User: A lone arginine stands among the leucines and methionines of a mostly helical site on TraM, a transcriptional repressor from Brucella intermedia. What does a nanobody need to bind there?

The target sequence: MGREDLESLAVDALVEHRKLAAKAEALFGDLPEEQRNGSSPGGPAYLGYVKAMIAMHAQMTALSSLLGVLGYVPAVPEP

The starting nanobody: QVQLQESGGGLVQPGGSLRLSCAASGTIGRLLNAGWYRQAPGKERELVASINNDGNIKYAESVEGRFTISRDNVKNTLYLQMNSLKPEDTAMYYCRDEIFDSWGQGTQVTVSS

A model of the two together, with the target as the first chain:
Amino acid sequence: MGREDLESLAVDALVEHRKLAAKAEALFGDLPEEQRNGSSPGGPAYLGYVKAMIAMHAQMTALSSLLGVLGYVPAVPEP
Amino acid sequence: QVQLQESGGGLVQPGGSLRLSCAASGTIGRLLNAGWYRQAPGKERELVASINNDGNIKYAESVEGRFTISRDNVKNTLYLQMNSLKPEDTAMYYCRDEIFDSWGQGTQVTVSS
Repeated sequence: MGREDLESLAVDALVEHRKLAAKAEALFGDLPEEQRNGSSPGGPAYLGYVKAMIAMHAQMTALSSLLGVLGYVPAVPEP
Repeated sequence: QVQLQESGGGLVQPGGSLRLSCAASGTIGRLLNAGWYRQAPGKERELVASINNDGNIKYAESVEGRFTISRDNVKNTLYLQMNSLKPEDTAMYYCRDEIFDSWGQGTQVTVSS
């Protein structure tokens, strides 16, 4: 696999990571204050946020590995 | 989204030192791959130093041996210790989160006799 293909994989992973992070951030922002500060965790909204955090964190491991192999963070084209 | 705020710039004499700080904030914000960049008047923005998630560090040749980048993962803060400052180090210094391609507003460093 050439550097060009590896870079393409890294760009796709960066885009995916940004998407997952944005989703987790939005879900966190929609939580009631008592859930955001940990006073009353639980329920469907809180579970949705936790699931988004898990997905983001799991993907982040793959992203970090890919960037480690590539050796730099490639530019992501603007949509 | 990651929000970045630089501080620690100022006016210093040649041979002096400054320590720049970049505080990252946001619900999800973490400085996995981050760096310091600088831009002098009339010049393009250039990389000064970077650190990746594994802790690997790169320096511009012009600052190696004089500048030290570091990261505090508990405070989610990136630092740049600048020693033996020269007039050619005069620039606006920017913190960048390379994962989100996010930039701070910058902090001015002026080295003048």

Model: We can compare each mutant with its parent, the best design so far. All structures and outcomes are computed, not measured, and may be mistaken. Numbering runs sequentially along each chain, not by an antibody scheme.

User: Take the binder's threonine 27 to serine, asparagine 53 to leucine and isoleucine 99 to threonine, in CDR1, CDR2 and CDR3 respectively. The parent has no reliable pose to show their contacts. Does the mutant gain or lose affinity?

Model: It loses predicted affinity. Its pose is also uncertain, so contacts cannot explain why.

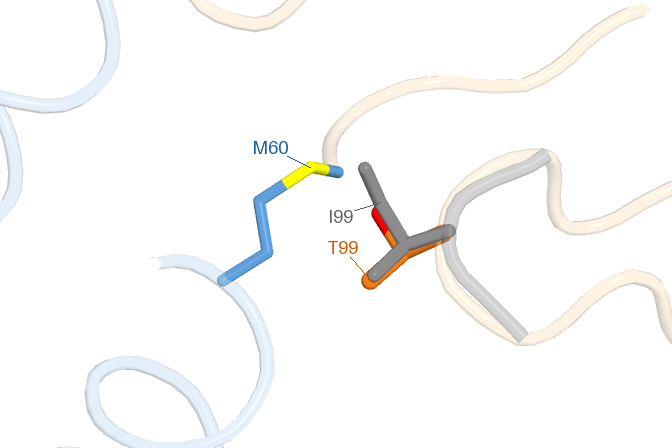
Isoleucine 99 to threonine near target Met60, with the parent laid onto the mutant's pose (old side chain gray, new orange, target blue). Here and below, any dashes link polar atoms that lie close in one sampled model; the text follows the consensus of the predictions, so the two can differ.

User: From the same unplaced parent, sort asparagine 33 to tyrosine (CDR1), aspartate 54 to tyrosine (CDR2) and glutamate 98 to glutamine (CDR3): stronger binder, weaker or unchanged?

Model: Much stronger in the prediction, and this becomes the parent. Tyr33 lies against target Met60, Leu67 and Val73, Tyr54 hydrogen-bonds to the backbone of target Ser64, and Gln98 meets Val73. Adding rings and removing negative charges probably suits this greasy patch, though no single mutation can take the credit.

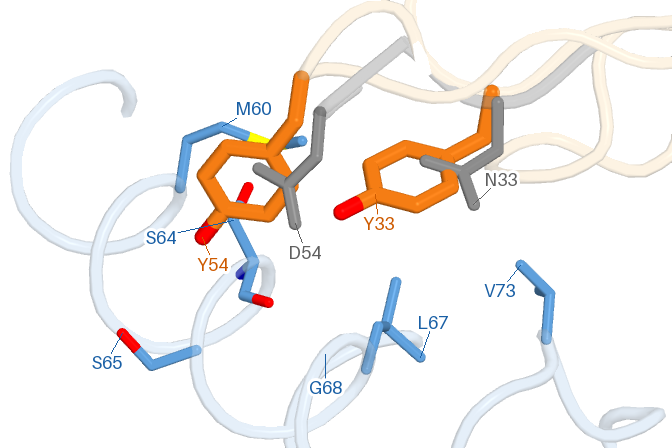
Asparagine 33 and aspartate 54 to tyrosine, with target Met60, Ser64, Leu67 and Val73.

User: Would you expect glycine 26 to alanine with phenylalanine 100 to leucine to help engagement? The glycine grazes target Glu25, and the ring, in CDR3, rests on target Arg18 and Ala21.

Model: No, they are predicted to hinder it. Ala26 makes no lasting contact, and Leu100 only brushes target His17, Arg18 and Ala21. Leucine may cover the arginine less well than a flat ring, a loss that new backbone hydrogen bonds elsewhere apparently cannot offset.

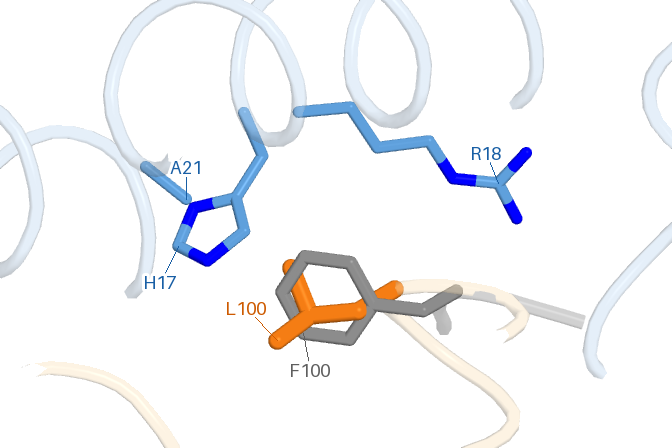
Phenylalanine 100 to leucine, with target His17, Arg18 and Ala21.

User: Are arginine 30 to asparagine, tyrosine 33 to glycine and tyrosine 54 to aspartate favourable or unfavourable? On the target, the arginine skims Glu25, while the tyrosines cover the Met60 patch and Ser64.

Model: Strongly unfavourable, as modelled, with no dependable pose. Glycine leaves nothing to cover the hydrophobic patch, which plausibly contributes.

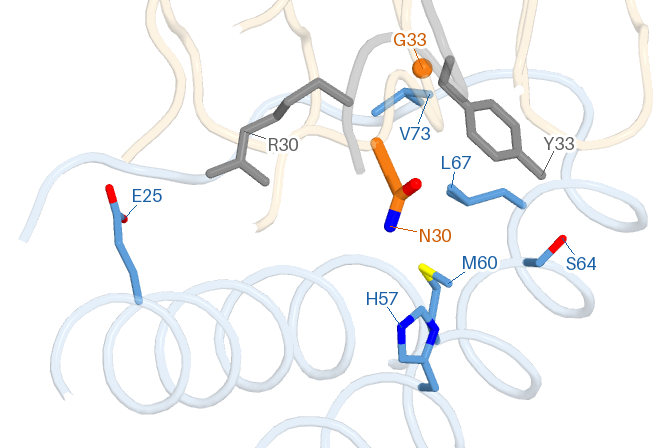
Tyrosine 33 to glycine and arginine 30 to asparagine, with target Glu25, Met60, Leu67 and Val73.

User: Combine arginine 30 to asparagine with tyrosine 54 to phenylalanine and isoleucine 99 to tryptophan. The isoleucine touches target Leu14 and Leu63, and its backbone hydrogen-bonds to Arg18. Does affinity rise or fall?

Model: Predicted affinity falls sharply, and the binder cannot be placed reliably. Tryptophan may be too bulky for the space by those leucines.

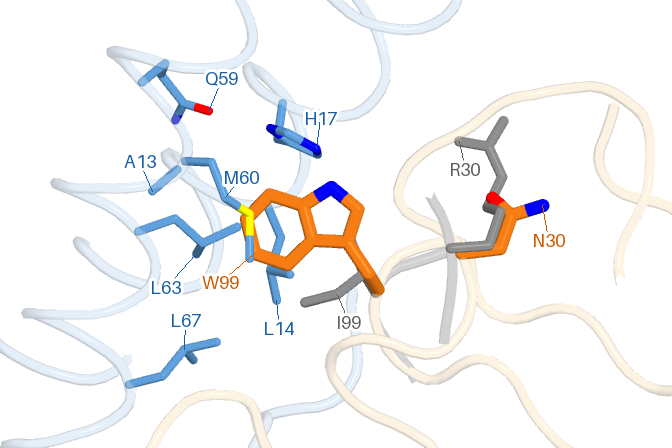
Isoleucine 99 to tryptophan and arginine 30 to asparagine, laid onto the parent's pose, with target Leu14, His17, Met60 and Leu63.

User: How would you sort leucine 32 to proline, tyrosine 54 to glycine and phenylalanine 100 to leucine? The old residues meet target Met60, Ser64 and the Arg18 area, respectively.

Model: As a much weaker predicted binder. Pro32 still reaches Met60, but Gly54 loses touch and Leu100 makes only glancing contact. Lost packing could be compounded by proline constraining CDR1.

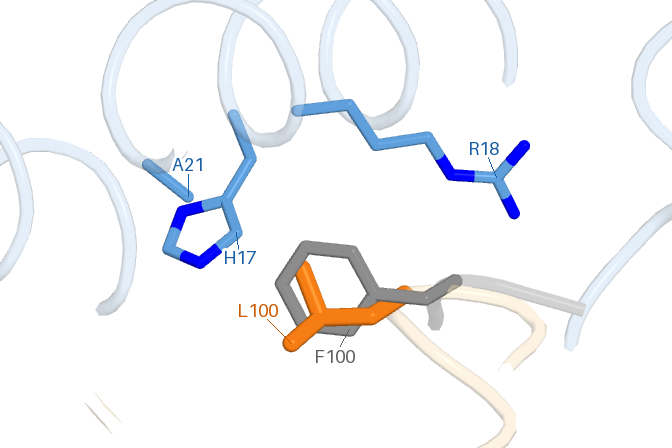
Phenylalanine 100 to leucine, beside target His17, Arg18 and Ala21.

User: Should glycine 26 to serine, threonine 27 to glutamate and tyrosine 33 to phenylalanine help? On the target, the glycine grazes Glu25, the threonine leans on Phe28 and the tyrosine covers the Met60 patch.

Model: No, they are expected to hinder binding. Ser26 hydrogen-bonds to Glu25 and Phe33 keeps the patch covered, but Glu27 leaves Phe28. A negative charge may sit poorly beside that ring and the acidic Glu25.

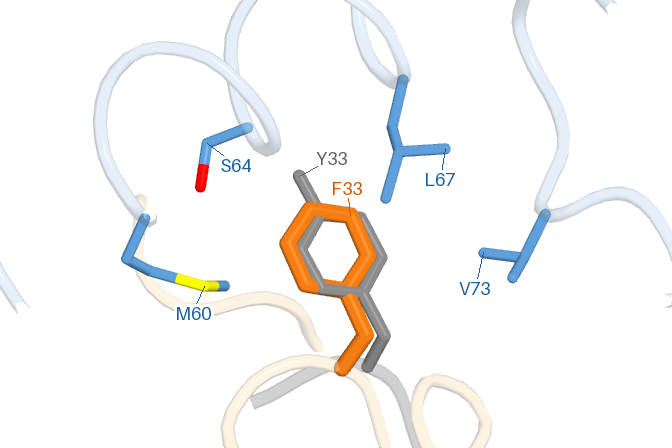
Tyrosine 33 to phenylalanine, with target Met60, Ser64, Leu67 and Val73.

User: Is it favourable to mutate isoleucine 28 to phenylalanine, asparagine 52 to leucine and glutamine 98 to tyrosine? The isoleucine nestles against target Met53 and Met56, the asparagine has no stable partner, and the glutamine meets target Val73.

Model: The prediction is very unfavourable, with no trustworthy pose. Either new ring might crowd a spot that fitted a smaller side chain.

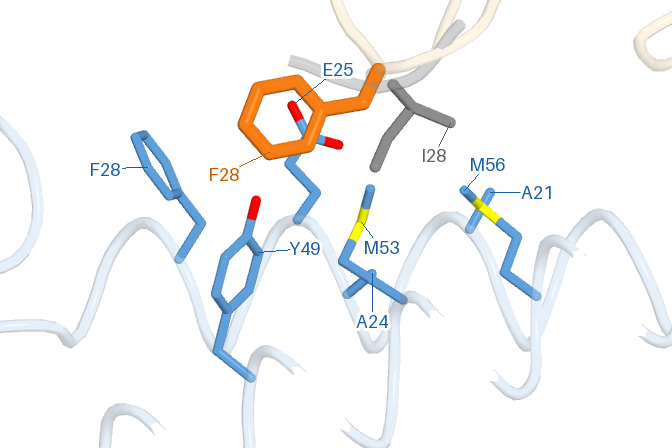
Isoleucine 28 to phenylalanine, with target Glu25, Phe28, Met53 and Met56.

User: Do leucine 32 to proline, tyrosine 33 to histidine and phenylalanine 100 to leucine gain or lose affinity? The first two share target Met60, and the third rests on target Arg18 and Ala21.

Model: They lose a great deal of computed affinity. Pro32 keeps Met60, and His33 hydrogen-bonds to target Ser64 and retains Leu67 but gives up Met60 and Val73. Leu100 scarcely reaches its partners. Thinner packing in both areas probably outweighs the added hydrogen bonding.

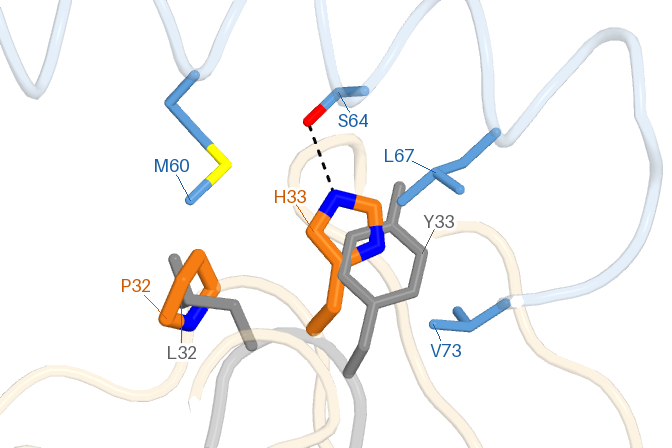
Tyrosine 33 to histidine and leucine 32 to proline, with target Met60, Ser64, Leu67 and Val73.

User: Stronger, weaker or unchanged: tyrosine 54 to serine, isoleucine 99 to tryptophan and phenylalanine 100 to tryptophan? Their target partners include Ser64, Leu14 and Arg18, respectively.

Model: Far weaker, by prediction, and without a settled pose. Adjacent tryptophans may be more than CDR3 can fit against the helix.

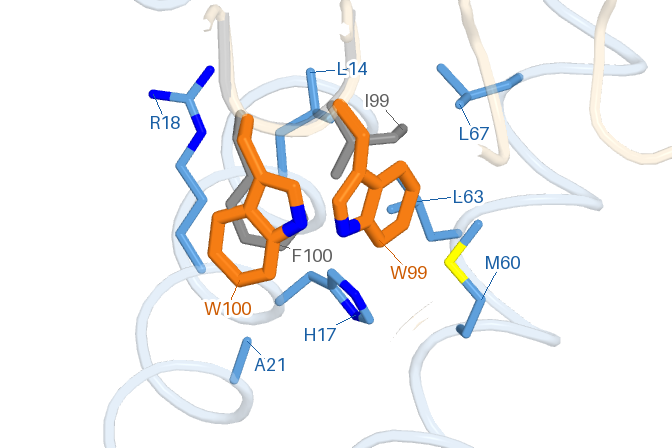
Isoleucine 99 and phenylalanine 100 to tryptophan, laid onto the parent's pose, with target Leu14, Arg18, Ala21 and Leu63.

User: Would glycine 26 to tyrosine, asparagine 53 to serine and phenylalanine 100 to tryptophan aid engagement? On the target, the glycine skims Glu25, the asparagine hydrogen-bonds to Ser64 and the phenylalanine covers Arg18 and Ala21.

Model: No, they are predicted to hinder it badly, leaving the pose unresolved. Position 100 may need more than just any aromatic ring, although the other mutations could be responsible.

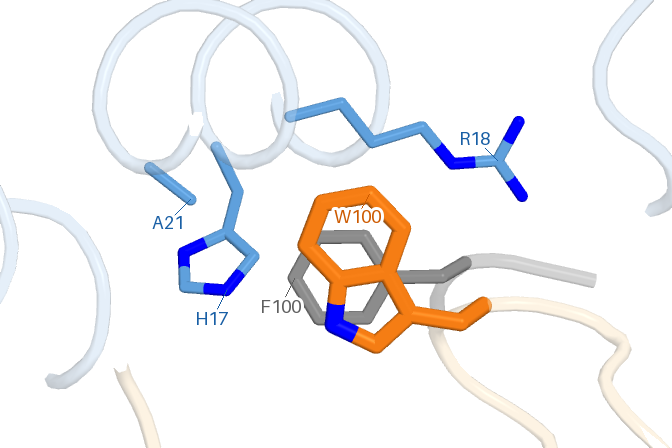
Phenylalanine 100 to tryptophan, with target His17, Arg18 and Ala21.

User: Consider glycine 26 to valine, tyrosine 54 to histidine and aspartate 101 to serine. The tyrosine bonds to target Ser64, while the others only brush target Glu25 and Arg18. Favourable or unfavourable?

Model: Highly unfavourable in the prediction. No convincing pose emerges, and the modest contacts at stake do not explain so large a drop.

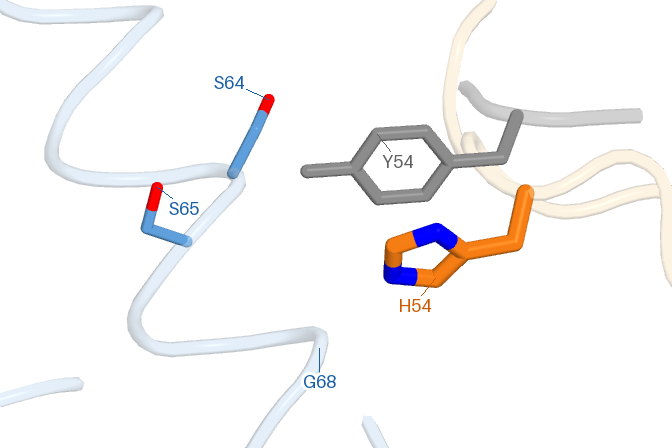
Tyrosine 54 to histidine, with target Ser64, Ser65 and Gly68.

User: What happens to affinity with asparagine 53 to glycine, phenylalanine 100 to aspartate and aspartate 101 to serine? The asparagine bonds to target Ser64, and the others lie by target Arg18.

Model: It is predicted to drop steeply, and the pose becomes uncertain. Aspartate could in principle pair with arginine, but at position 100 it probably cannot replace the ring's broad nonpolar surface.

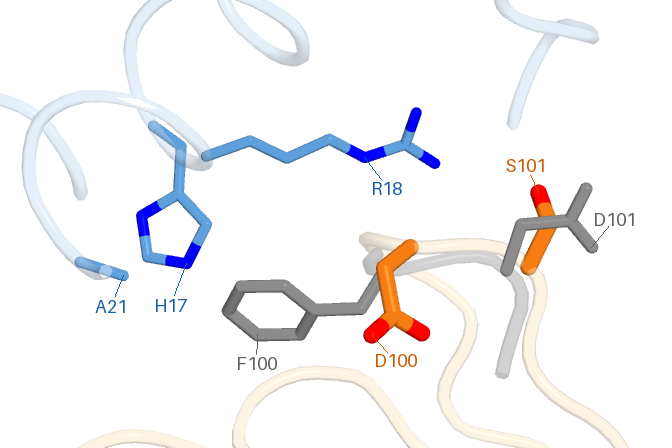
Phenylalanine 100 to aspartate and aspartate 101 to serine, with target His17, Arg18 and Ala21.

User: Which bin takes threonine 27 to aspartate, tyrosine 33 to leucine and phenylalanine 100 to methionine? These sit on target Phe28, the Met60 patch and Arg18, respectively.

Model: The weaker bin, by a wide predicted margin and with no reliable placement. Hydrophobicity alone may not substitute for the rings' shape, and an acid at position 27 is again suspect.

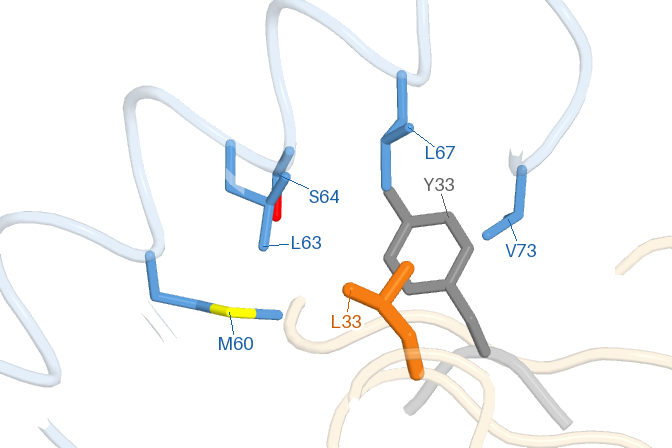
Tyrosine 33 to leucine, with target Met60, Leu63, Ser64, Leu67 and Val73.

User: Would you expect isoleucine 28 to valine and aspartate 101 to glutamate to help? The isoleucine contacts target Met53 and Met56, and the aspartate grazes target Arg18.

Model: Yes, they are predicted to help, and this mutant becomes the parent. Glu101 forms a salt bridge with Arg18 and hydrogen-bonds to the backbone of target Val76, despite the like charge of target Glu78 nearby. Val28 keeps Met56, and both its backbone and binder Thr27 hydrogen-bond to target Glu25. The longer acid probably reaches further, while the smaller valine may let CDR1 settle closer.

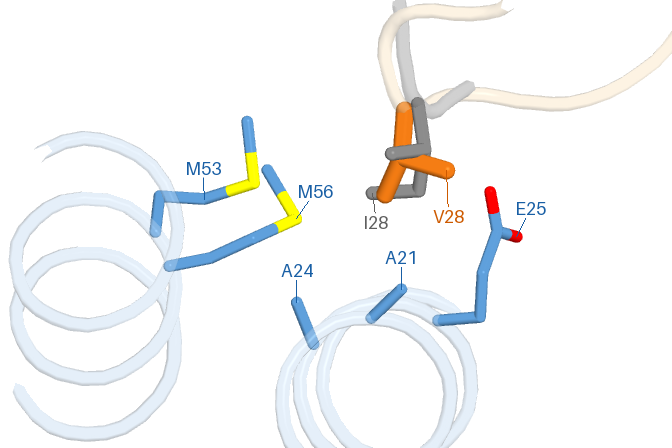
Isoleucine 28 to valine, with target Ala21, Glu25, Met53 and Met56.

User: Are tyrosine 33 to asparagine, glutamine 98 to glutamate and glutamate 101 to aspartate favourable? In this parent, the tyrosine covers the Met60 patch and hydrogen-bonds to target Ser64, the glutamine meets Val73, and the glutamate pairs with Arg18.

Model: They are computed to be strongly unfavourable. Asn33 and Glu98 touch only Val73, Asp101 loses the salt bridge, and CDR1 loses its hydrogen bonds to target Glu25. The shorter side chains at 33 and 101 seem unable to span their sites.

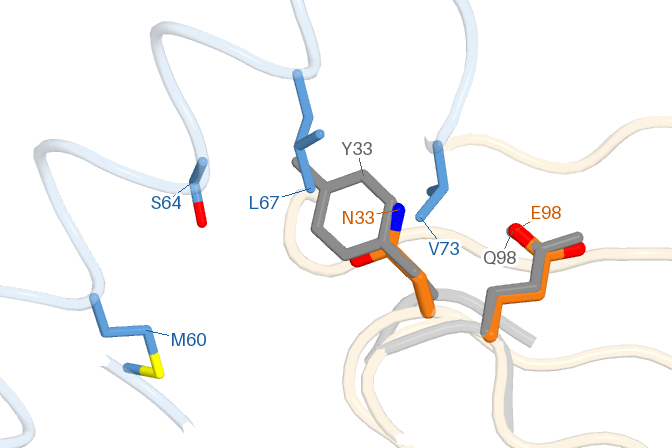
Tyrosine 33 to asparagine and glutamine 98 to glutamate, with target Met60, Ser64, Leu67 and Val73.

User: Is affinity gained or lost with valine 28 to asparagine and tyrosine 33 to threonine? The valine lies against target Glu25 and Met56, the tyrosine across the Met60 patch.

Model: Much predicted affinity is lost, along with any clear pose. Small polar side chains probably make poor partners for these methionines.

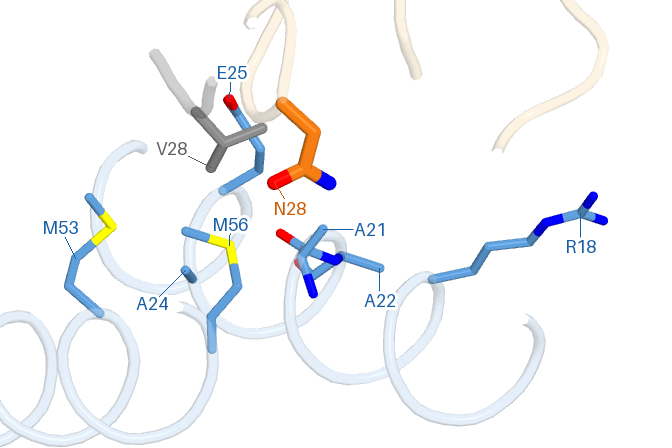
Valine 28 to asparagine, laid onto the parent's pose, with target Ala21, Glu25, Met53 and Met56.

User: Sort leucine 32 to arginine, tyrosine 33 to phenylalanine and tyrosine 54 to glycine. On the target, the leucine touches Met60, the first tyrosine spans that patch and bonds to Ser64, and the second leans on Ser64.

Model: A weaker binder, as modelled. Arg32 still meets Met60, but Phe33 loses both Met60 and the hydrogen bond, and Gly54 has no lasting partner. CDR1's hydrogen bonds to target Glu25 also disappear, suggesting that the loop shifts.

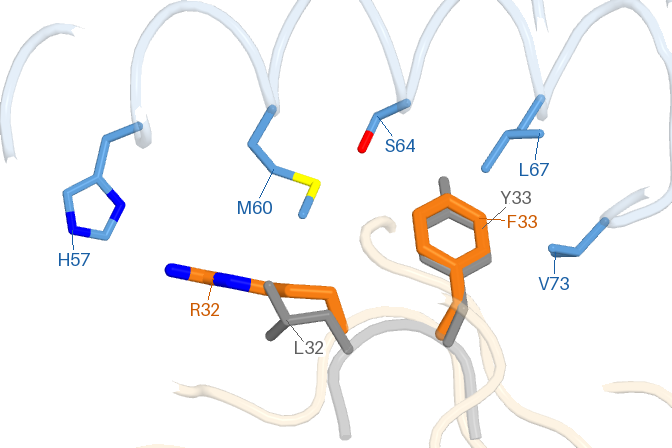
Tyrosine 33 to phenylalanine and leucine 32 to arginine, with target His57, Met60, Ser64, Leu67 and Val73.

User: Should threonine 27 to valine, asparagine 53 to lysine and tyrosine 54 to leucine help engagement? On the target, the threonine bonds to Glu25 and touches Phe28, the asparagine bonds to Ser64 and touches Met60, and the tyrosine rests on Ser64.

Model: Yes, they are expected to help, and they are carried forward. Val27 lies against Glu25 and Phe28, Lys53 against Met60, and Leu54 makes no stable contact. Hydrogen bonds are lost and binder Tyr33 leaves Met60, so the contacts do not readily explain the gain. Valine may simply suit the target's aromatic ring better.

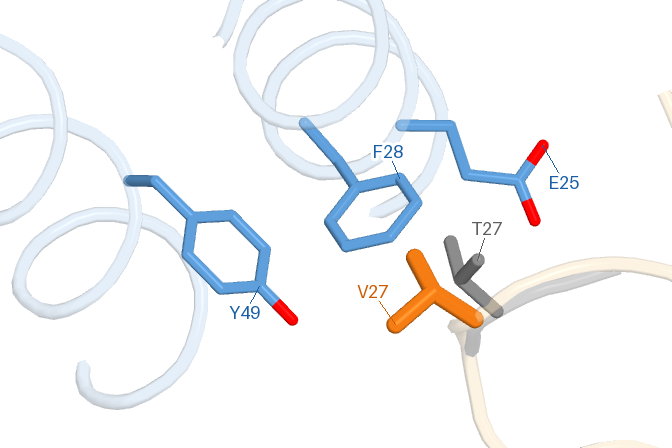
Threonine 27 to valine, with target Glu25, Phe28 and Tyr49.

User: Which design is best overall?

Model: That latest mutant: QVQLQESGGGLVQPGGSLRLSCAASGVVGRLLYAGWYRQAPGKERELVASINKLGNIKYAESVEGRFTISRDNVKNTLYLQMNSLKPEDTAMYYCRDQIFESWGQGTQVTVSS

It differs from the start at Val27, Val28, Tyr33, Lys53, Leu54, Gln98 and Glu101, and is predicted to bind far better, with a confidently modelled interface.

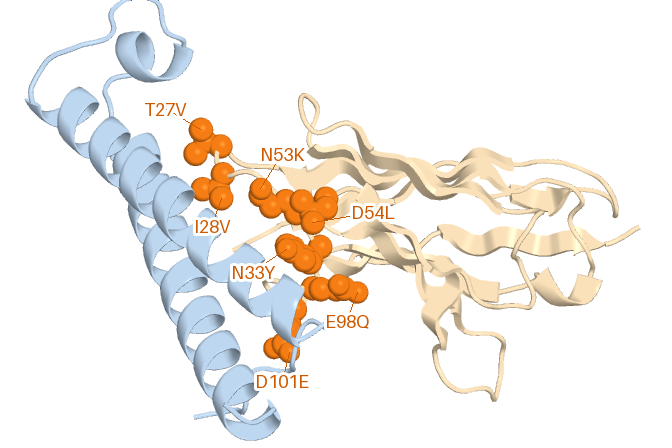
The final complex, with the target pale blue, the binder pale orange and side chains that differ from the start as orange spheres.

User: What does this target want from a binder?

Model: The mutations all come in groups, so each preference is an inference. Around target Arg18, the predictions favour a CDR3 with a phenyl ring at 100, an acid long enough for a salt bridge at 101, and isoleucine at 99, which bonds to the arginine through its backbone and touches target Leu14.

Across the target's Met60, Leu67 and Val73, they favour tyrosine at 33, supported by Leu32, Lys53 and a neutral Gln98. Position 54 need not be aromatic. Near target Phe28 and Met56, they favour compact nonpolar side chains at 27 and 28, with binder Arg30 forming a salt bridge to target Glu25.

They argue against acids at 27, bulky or polar residues at 28, proline at 32, tryptophan at 99, and replacing either Tyr33 or Phe100.